Q: The target is a HicB family antitoxin of a toxin-antitoxin system, from an Erysipelotrichaceae bacterium.

Target sequence: MNYPMRLYTVETVEGPEWIAEFVDIFGCVGGGNTAKGALEDALINLEYYLGFVKERGEDIPQPSDYNECNGKIALRLPKSMHRRLLKLSEDEGKSLNQLILDSFERKMGGNE

Starting antibody Fv: VH: EVQLQQSGPELVKPGASVKISCKASGYTARYFPINWMKQSPEKSLEWIGEIDMRTGKTTDNQKFKAKATLTVDKSSSTAYMQLKSLTSEDSAVYYCARQHLHYWGQGTSVTVSS VL: DIVLTQSPASLAVSLGQRATISCRASESLGDNPYLAVQWYQQKPGQPPKVLIYATSKLKSGVPARFSGSGSGTDFSLNIHPVEEDDIAMYFCQQSRKLPLTFGGGTKLEIK

Folding the sequences together gives this model.
């Protein structure tokens, strides 16, 4: 399986640290002083993870298929929550879609 | 560079308790459980258990379940191991380690003297 | 619990020669090398240092004169050529089943 990976730096009090992250597998990350080191670290952790999952008979997370994302999802809401969103939409002058997007941006960290 | 910094040596009397700390550094510290090992002078290394740094959930070696309690302070990325009802059999060097035991702390010597 | 039996308990080897340390498991460690055996070097007053992981993979920064091999129940660590810096204790460790367990250790000396 080919899992998508992000490779990036973060600033720490001790300087920049390279991070490699398999975005579909929570906690499957690697770190290091170089991009290569972080990548190698993450790949080792992926192999350990896959070995444990296989040995324990657990479900393996499916890799995301970013090419099939069309930007649409269907939501089911409790009636009371739907009512509250409609009121908030009116009070703030924003569409329901935009209110939801703003909330997702905060949860995901947003692009700055 | 993953670093695990343990608390200093302990000299204690039988029946007392001690609490050993293990501070994990680095951005990825919260993603890896902390494992604890005991190494006595005449015995090999023994695995005590592990603790998930995010949830505090433990997986314990049954042999040590009554002796050792593992906890975590999430805000400081610090794991703790409390050893209780100490006897001379508990005198050892205790290590923390993470990432499939690839990275080890410097060790904490515990000496239980009568 | 899986018992790991290391042999020999002590080994004296001439500089430049080969040292071989055996680790035998009380049951098969299976087909996934990442769950099988990991090898450590420990010098006095220091924590264990990973030399070999996933049975045969060399940890970054470890000299190529260290190698690991094995499968099933029988695993070995080879050091060739042996150098003065290799005087230490050596341990094997299994990750196949909890609790994680370690071998009893092998002391390497230069004769």
């Amino acid at each position: 399986m080919n899992y998508p990976m992000r490779l990036y730096t973060v600033e720490t009090v001790e300087g920049p640290e390279w991070i490699a992250e398999f975005v579909d597998i929570f906690g499957c990350v690697g770190g290091g002083n170089t991009a290569k080191g972080a990548l190698e670290d993450a790949l080792i952790n992926l192999e350990y993870y896959l070995g444990f999952v296989k040995e324990r008979g657990e479900d393996i997370p499916q890799p995301s298929d970013y090419n099939e994302c069309n930007g649409k999802i269907a939501l089911r809401l409790p009636k009371s929550m739907h009512r509250r969103l409609l009121k908030l939409s009116e009070d703030e002058g924003k569409s329901l879609n935009q209110l939801i997007l703003d909330s997702f941006e905060r949860k995901m960290g947003g692009n700055e | 560079e993953v670093q695990l910094q343990q608390s200093g040596p302990e000299l204690v009397k039988p029946g007392a308790s001690v609490k050993i700390s293990c501070k994990a550094s680095g951005y990825t510290a919260r993603y890896f459980p902390i494992n604890w090992m005991k190494q006595s002078p005449e015995k090999s290394l023994e695995w005590i258990g592990e603790i998930d740094m995010r949830t505090g959930k433990t997986t314990d070696n049954q042999k040590f379940k009554a002796k050792a309690t593992l906890t975590v302070d999430k805000s400081s990325s610090t794991a703790y191991m409390q050893l209780k009802s100490l006897t001379s059999e508990d005198s050892a060097v205790y290590y923390c380690a993470r990432q499939h035991l690839h990275y080890w702390g410097q060790g904490t010597s515990v000496t239980v003297s009568s | 619990d899986i018992v790991l039996t290391q042999s020999p308990a002590s080994l004296a080897v001439s500089l430049g020669q080969r040292a071989t340390i055996s680790c035998r498991a009380s049951e098969s460690l299976g087909d996934n090398p990442y769950l099988a055996v990991q090898w450590y070097q420990q010098k006095p007053g220091q924590p264990p240092k990973v030399l070999i992981y996933a049975t045969s993979k060399l940890k970054s920064g470890v000299p190529a004169r260290f190698s690991g091999s094995g499968s099933g129940t029988d695993f070995s660590l080879n050091i060739h050529p042996v150098e003065e810096d290799d005087i230490a204790m050596y341990f094997c460790q299994q990750s196949r089943k909890l609790p994680l367990t370690f071998g009893g250790g092998t002391k390497l000396e230069i004769k």

A: All structures and outcomes here come from computation, and none from experiment.

Q: With each chain numbered sequentially, the first round pairs heavy-chain Y27S with light-chain Y53G. What do those tyrosines touch, and what happens?

A: Heavy-chain Y27, in CDR-H1, lies against target V10 and I19 and makes a backbone hydrogen bond to E17. Light-chain Y53, in the framework, rests on target I44. The variant comes out far behind in the prediction, with no reliable placement on the target. Removing both rings probably costs nonpolar contact, though their shares cannot be separated.

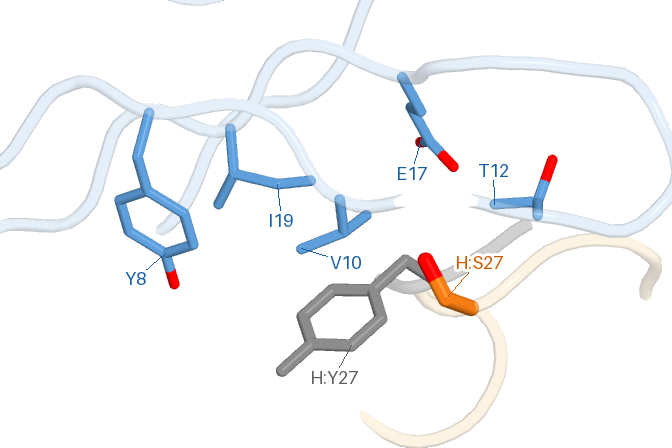
Heavy-chain Y27S laid onto the earlier pose near target V10, E17 and I19, with the old side chain gray, the new one orange and target residues blue. These views use one predicted model apiece and draw its polar contacts as dashes; the text follows the consensus of the predictions, so the two can differ.

Q: Heavy-chain H100, in CDR-H3, sits against target Y48 and F52. How does H100L fare?

A: It is inferior by the score, and its position on the target is uncertain. Leucine is hydrophobic, but these aromatic neighbors may prefer a flat ring to a branched side chain.

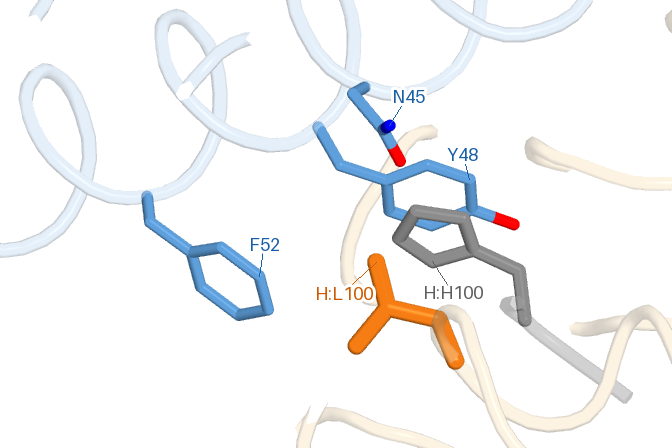
Heavy-chain H100L with target N45, Y48 and F52.

Q: Next come heavy-chain Y103F and light-chain S60P. Y103, in CDR-H3, only grazes target D41, and S60, in CDR-L2, has no lasting contact. What is the result?

A: The predicted effect is positive, and this design becomes the reference. F103 still just brushes D41, while P60 now lies against target I44. Proline's nonpolar ring suits that helix side chain and may stiffen the loop, though this round alone cannot divide the credit.

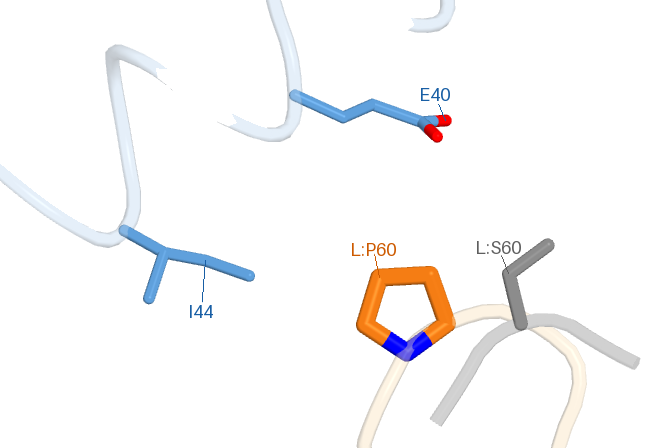
Light-chain S60P with target E40 and I44.

Q: Heavy-chain Q99 in CDR-H3 hydrogen-bonds to target D41 and N45, and light-chain Q38 in CDR-L1 to target Y48. What about Q99H with Q38V?

A: The prediction is about level, so the reference stays. H99 loses touch with the target and V38 hardly reaches Y48. Meanwhile heavy-chain R98 forms a salt bridge with target D41, heavy-chain F103 settles against D41, and light-chain Y53 leans on target E47. These gains may offset the lost hydrogen bonds.

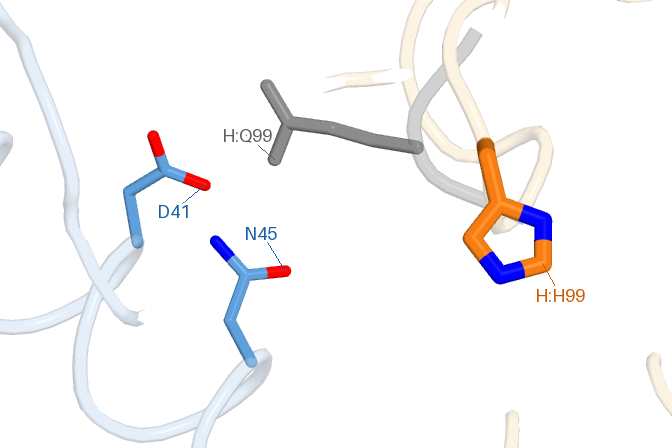
Heavy-chain Q99H with target D41 and N45.

Q: Heavy-chain G26, in CDR-H1, skims target E17. Light-chain Y53 covers target I44 and Y48 and hydrogen-bonds to E47. How do G26S and Y53N do together?

A: They are computed to be strongly unfavorable, and no dependable pose emerges. Asparagine can hydrogen-bond but lacks tyrosine's reach and broad face. That is a plausible cause, although the serine is not ruled out here.

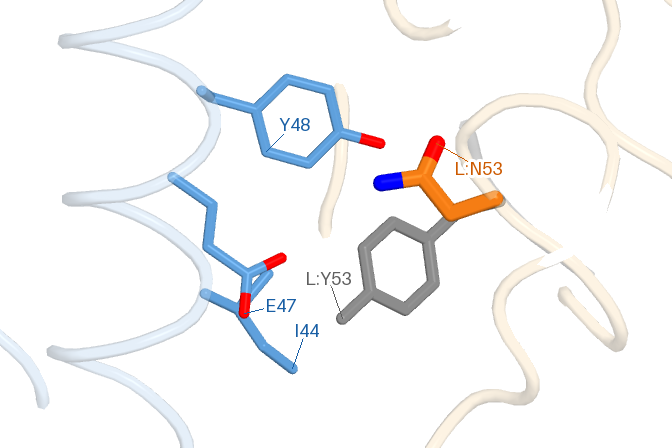
Light-chain Y53N laid onto the earlier pose beside target I44, E47 and Y48.

Q: What follows from light-chain Q38S and Y53I, where both original residues contact target Y48 and Y53 also engages I44 and E47?

A: The pair comes out behind in the prediction. S38 scarcely meets Y48, and I53 keeps only I44. Light-chain Y34 loses its hydrogen bond to target E47, and light-chain K57 and P60 leave E47 and I44, respectively. The smaller side chains seem to loosen the light chain's fit along this helix.

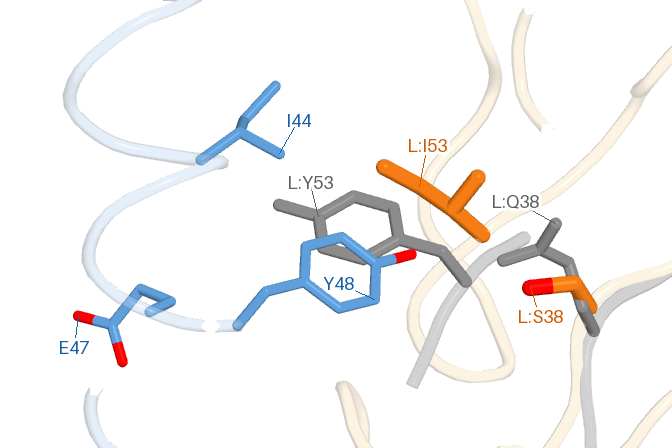
Light-chain Y53I and Q38S with target I44, E47 and Y48.

Q: Heavy-chain F32, in CDR-H1, rests against target N45. What does F32M do?

A: Its predicted effect is negative. Methionine makes only glancing contact with target V29 and N45, so a rigid ring probably fills this space better than a flexible chain.

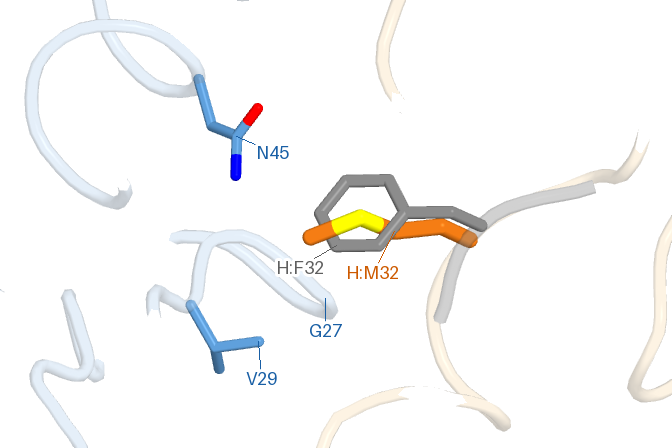
Heavy-chain F32M with target G27, V29 and N45.

Q: The next round combines heavy-chain G26I, at the edge of target E17, with light-chain Y53P, at the tyrosine spanning target I44, E47 and Y48. How does it compare?

A: It is greatly inferior by the score, and the model cannot place it with confidence. Proline removes the ring and hydroxyl and may distort the framework, while isoleucine may crowd the glycine's site. Either could contribute.

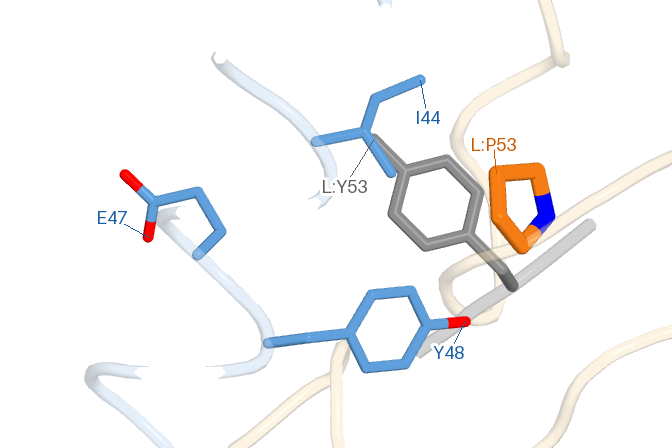
Light-chain Y53P with target I44, E47 and Y48.

Q: Heavy-chain T28, in CDR-H1, touches V29 on a target strand. What happens with T28S?

A: The computed result is essentially unchanged, and the reference is kept. Serine only brushes target E17 and V29, which suggests that threonine's methyl group adds little.

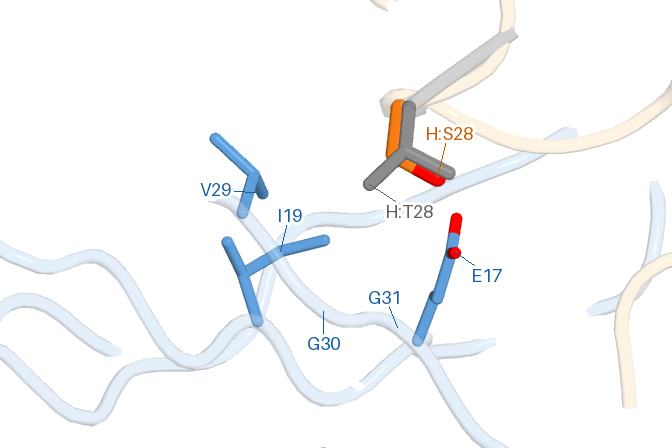
Heavy-chain T28S with target E17, I19, V29, G30 and G31.

Q: Heavy-chain F103 has only faint contact with target D41. What if F103Y restores the tyrosine?

A: The two are about even by the score, so F103 remains. Tyrosine hydrogen-bonds to D41 without a net gain, perhaps because water serves that carboxylate just as well. This points to light-chain S60P as the source of the earlier improvement.

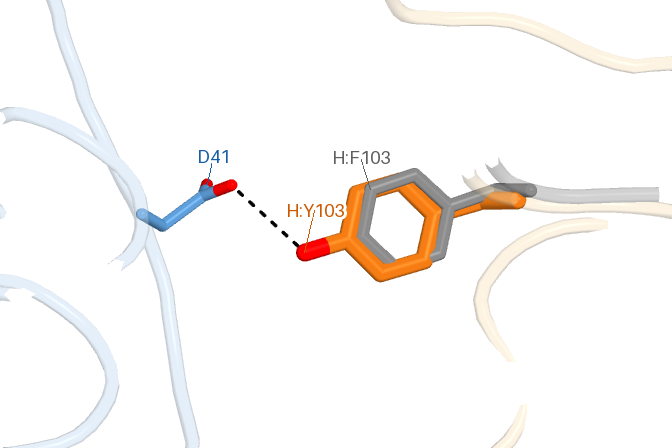
Heavy-chain F103Y with target D41.

Q: Now take heavy-chain F32N and H100P, replacing the rings against target N45 and against Y48 and F52. What does the prediction say?

A: The combination is computed to be unfavorable, and the pose shifts. N32 barely reaches target V29 and N45, while P100 meets I44 and Y48 but leaves F52. In the heavy chain, H102 loses its hydrogen bond and packing with target Y48, and E1 moves its backbone hydrogen bond from target N33 to E17. New contacts from heavy-chain R54 to target F26 and R98 to D41 apparently cannot make up for the missing rings.

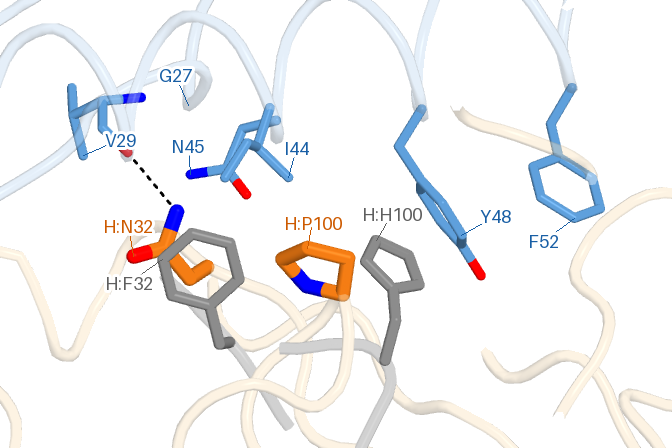
Heavy-chain H100P and F32N with target V29, I44, N45, Y48 and F52.

Q: Light-chain K57, in CDR-L2, lies against target E47, and light-chain R96, in CDR-L3, forms a salt bridge with target E55. How do K57F and R96Y fare?

A: This variant falls behind in the prediction. F57 makes no consistent contact, and Y96 only grazes E55. Both substitutions remove a positive charge beside a glutamate, which likely explains the loss, though neither is tested alone.

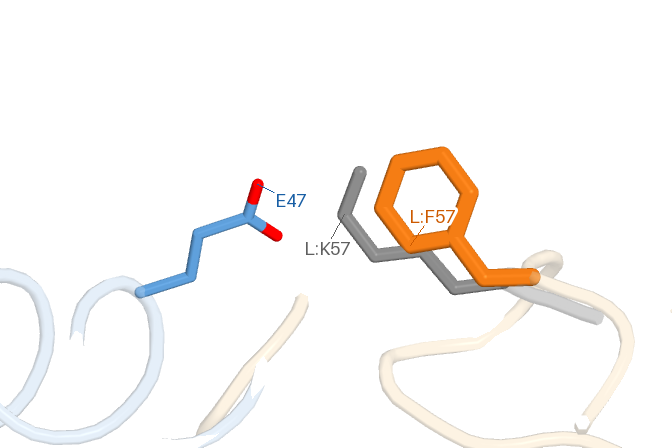
Light-chain K57F with target E47.

Q: Back at heavy-chain H100, against target Y48 and F52, what does H100Y bring?

A: It is superior by the score and becomes the reference. Y100 lies against Y48. Heavy-chain Q99 gives up its hydrogen bonds to target D41 and N45, but heavy-chain R98 gains a salt bridge to D41. At target E47, light-chain K57 forms a salt bridge and light-chain Y53 adds packing. Given the leucine and proline results, an aromatic ring seems preferred, and a larger one may seat the neighboring loops better.

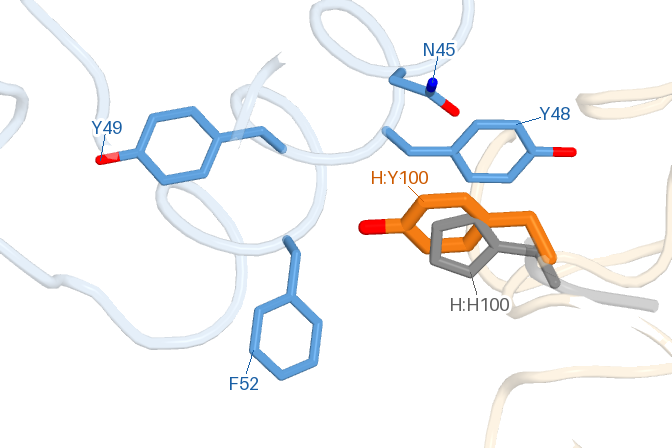
Heavy-chain H100Y with target N45, Y48, Y49 and F52.

Q: Heavy-chain F103 now rests on target D41. Light-chain Y34, in CDR-L1, lies along target E47 and Y48 and hydrogen-bonds to E47. What about F103H with Y34K?

A: The predicted effect is strongly negative. H103 hardly touches D41. K34 forms a salt bridge with E47 and, along with light-chain L35, meets target G51, but it leaves Y48. Also lost are the light-chain Y53 hydrogen bond to E47, light-chain P60 against target I44, and heavy-chain Y31 against target F26. A new charge pair seems a poor trade for tyrosine's packing, though H103 may share the blame.

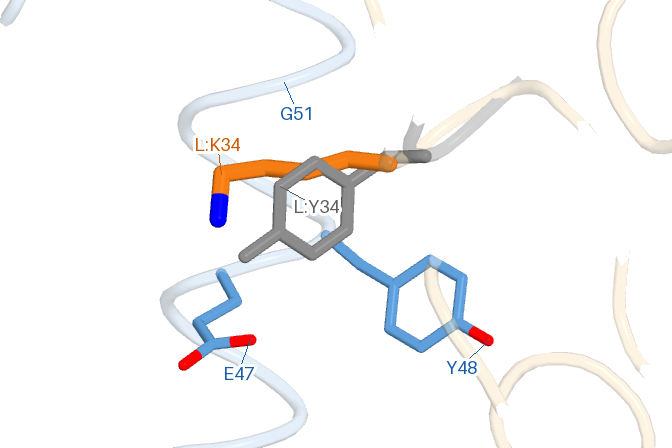
Light-chain Y34K with target E47, Y48 and G51.

Q: Heavy-chain G26 skims target E17, and heavy-chain K57, in CDR-H2, makes no regular contact. How do G26S and K57E do?

A: They come out ahead in the prediction, and both enter the reference. S26 hydrogen-bonds to E17, as suits a small hydroxyl beside a carboxylate. E57 stays clear of the target, so contacts cannot explain any part it plays, and the credit stays shared. The earlier loss with G26S now looks more likely to stem from light-chain Y53N.

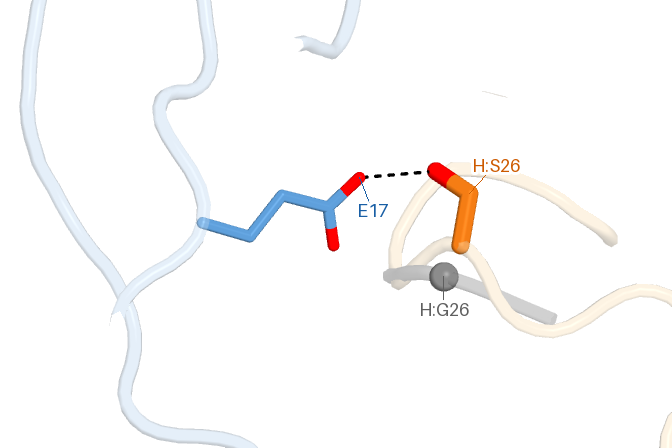
Heavy-chain G26S with target E17.

Q: Light-chain P60 now sits against target E40 and I44. What does reverting it with P60S do?

A: The substitution is computed to be unfavorable, so proline stays. Serine hydrogen-bonds to E40 but gives up I44. Light-chain Y53 also loses its packing against target E47, and light-chain K57 its salt bridge there. Proline therefore appears to help both through its own contact and by positioning its neighbors.

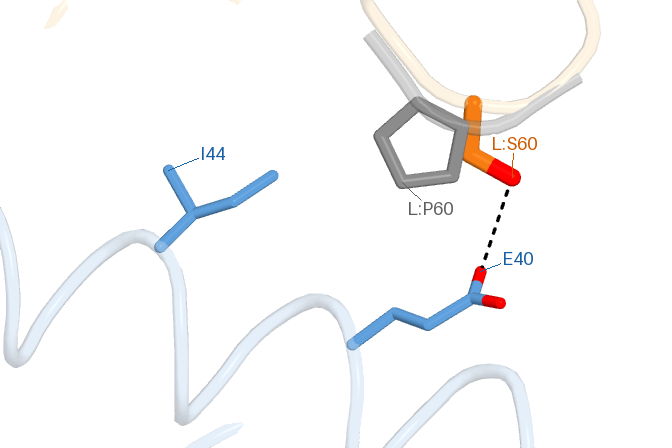
Light-chain P60S with target E40 and I44.

Q: Which design is best overall?

A: The one carrying heavy-chain G26S, K57E, H100Y and Y103F with light-chain S60P. It is far ahead of the start in the prediction, and its modelled interface is moderately confident.

Final sequence: VH: EVQLQQSGPELVKPGASVKISCKASSYTARYFPINWMKQSPEKSLEWIGEIDMRTGETTDNQKFKAKATLTVDKSSSTAYMQLKSLTSEDSAVYYCARQYLHFWGQGTSVTVSS VL: DIVLTQSPASLAVSLGQRATISCRASESLGDNPYLAVQWYQQKPGQPPKVLIYATSKLKPGVPARFSGSGSGTDFSLNIHPVEEDDIAMYFCQQSRKLPLTFGGGTKLEIK

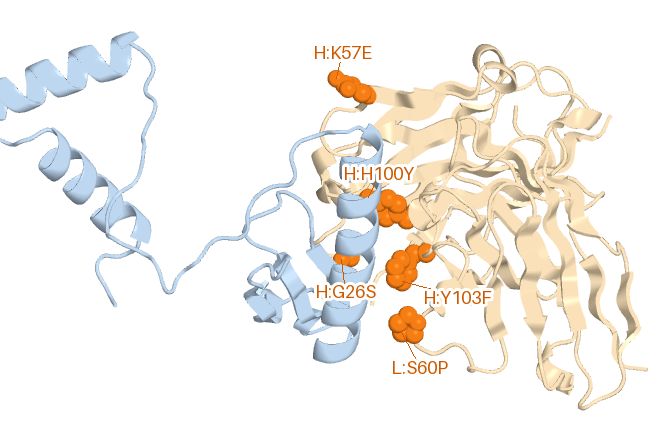
The final complex, with the target pale blue, the binder pale orange and side chains that differ from the start as orange spheres.

Q: What does this target want from a binder?

A: The predictions favor aromatic rings along the target helix bearing I44, N45, E47, Y48 and F52. Heavy-chain Y100 meets Y48 and F52 in the final model, and heavy-chain F32 bridges V29 and N45. Light-chain Y34 and Y53 each combine packing with a hydrogen bond to E47, while light-chain P60 covers I44. Away from the helix, heavy-chain Y27 covers target V10 and I19.

The target's acidic residues are matched by positive or hydrogen-bonding partners: heavy-chain R98 for D41, light-chain K57 for E47, light-chain R96 for E55 and heavy-chain S26 for E17. There is latitude for threonine or serine at heavy-chain 28, and phenylalanine or tyrosine at heavy-chain 103.

The predictions disfavor nonaromatic replacements at heavy-chain 32 and 100. On the evidence of paired substitutions, they also argue against removing light-chain Y53, Y34 or the charges facing E47 and E55. An added hydrogen bond or salt bridge is not expected to help when it costs the surrounding packing.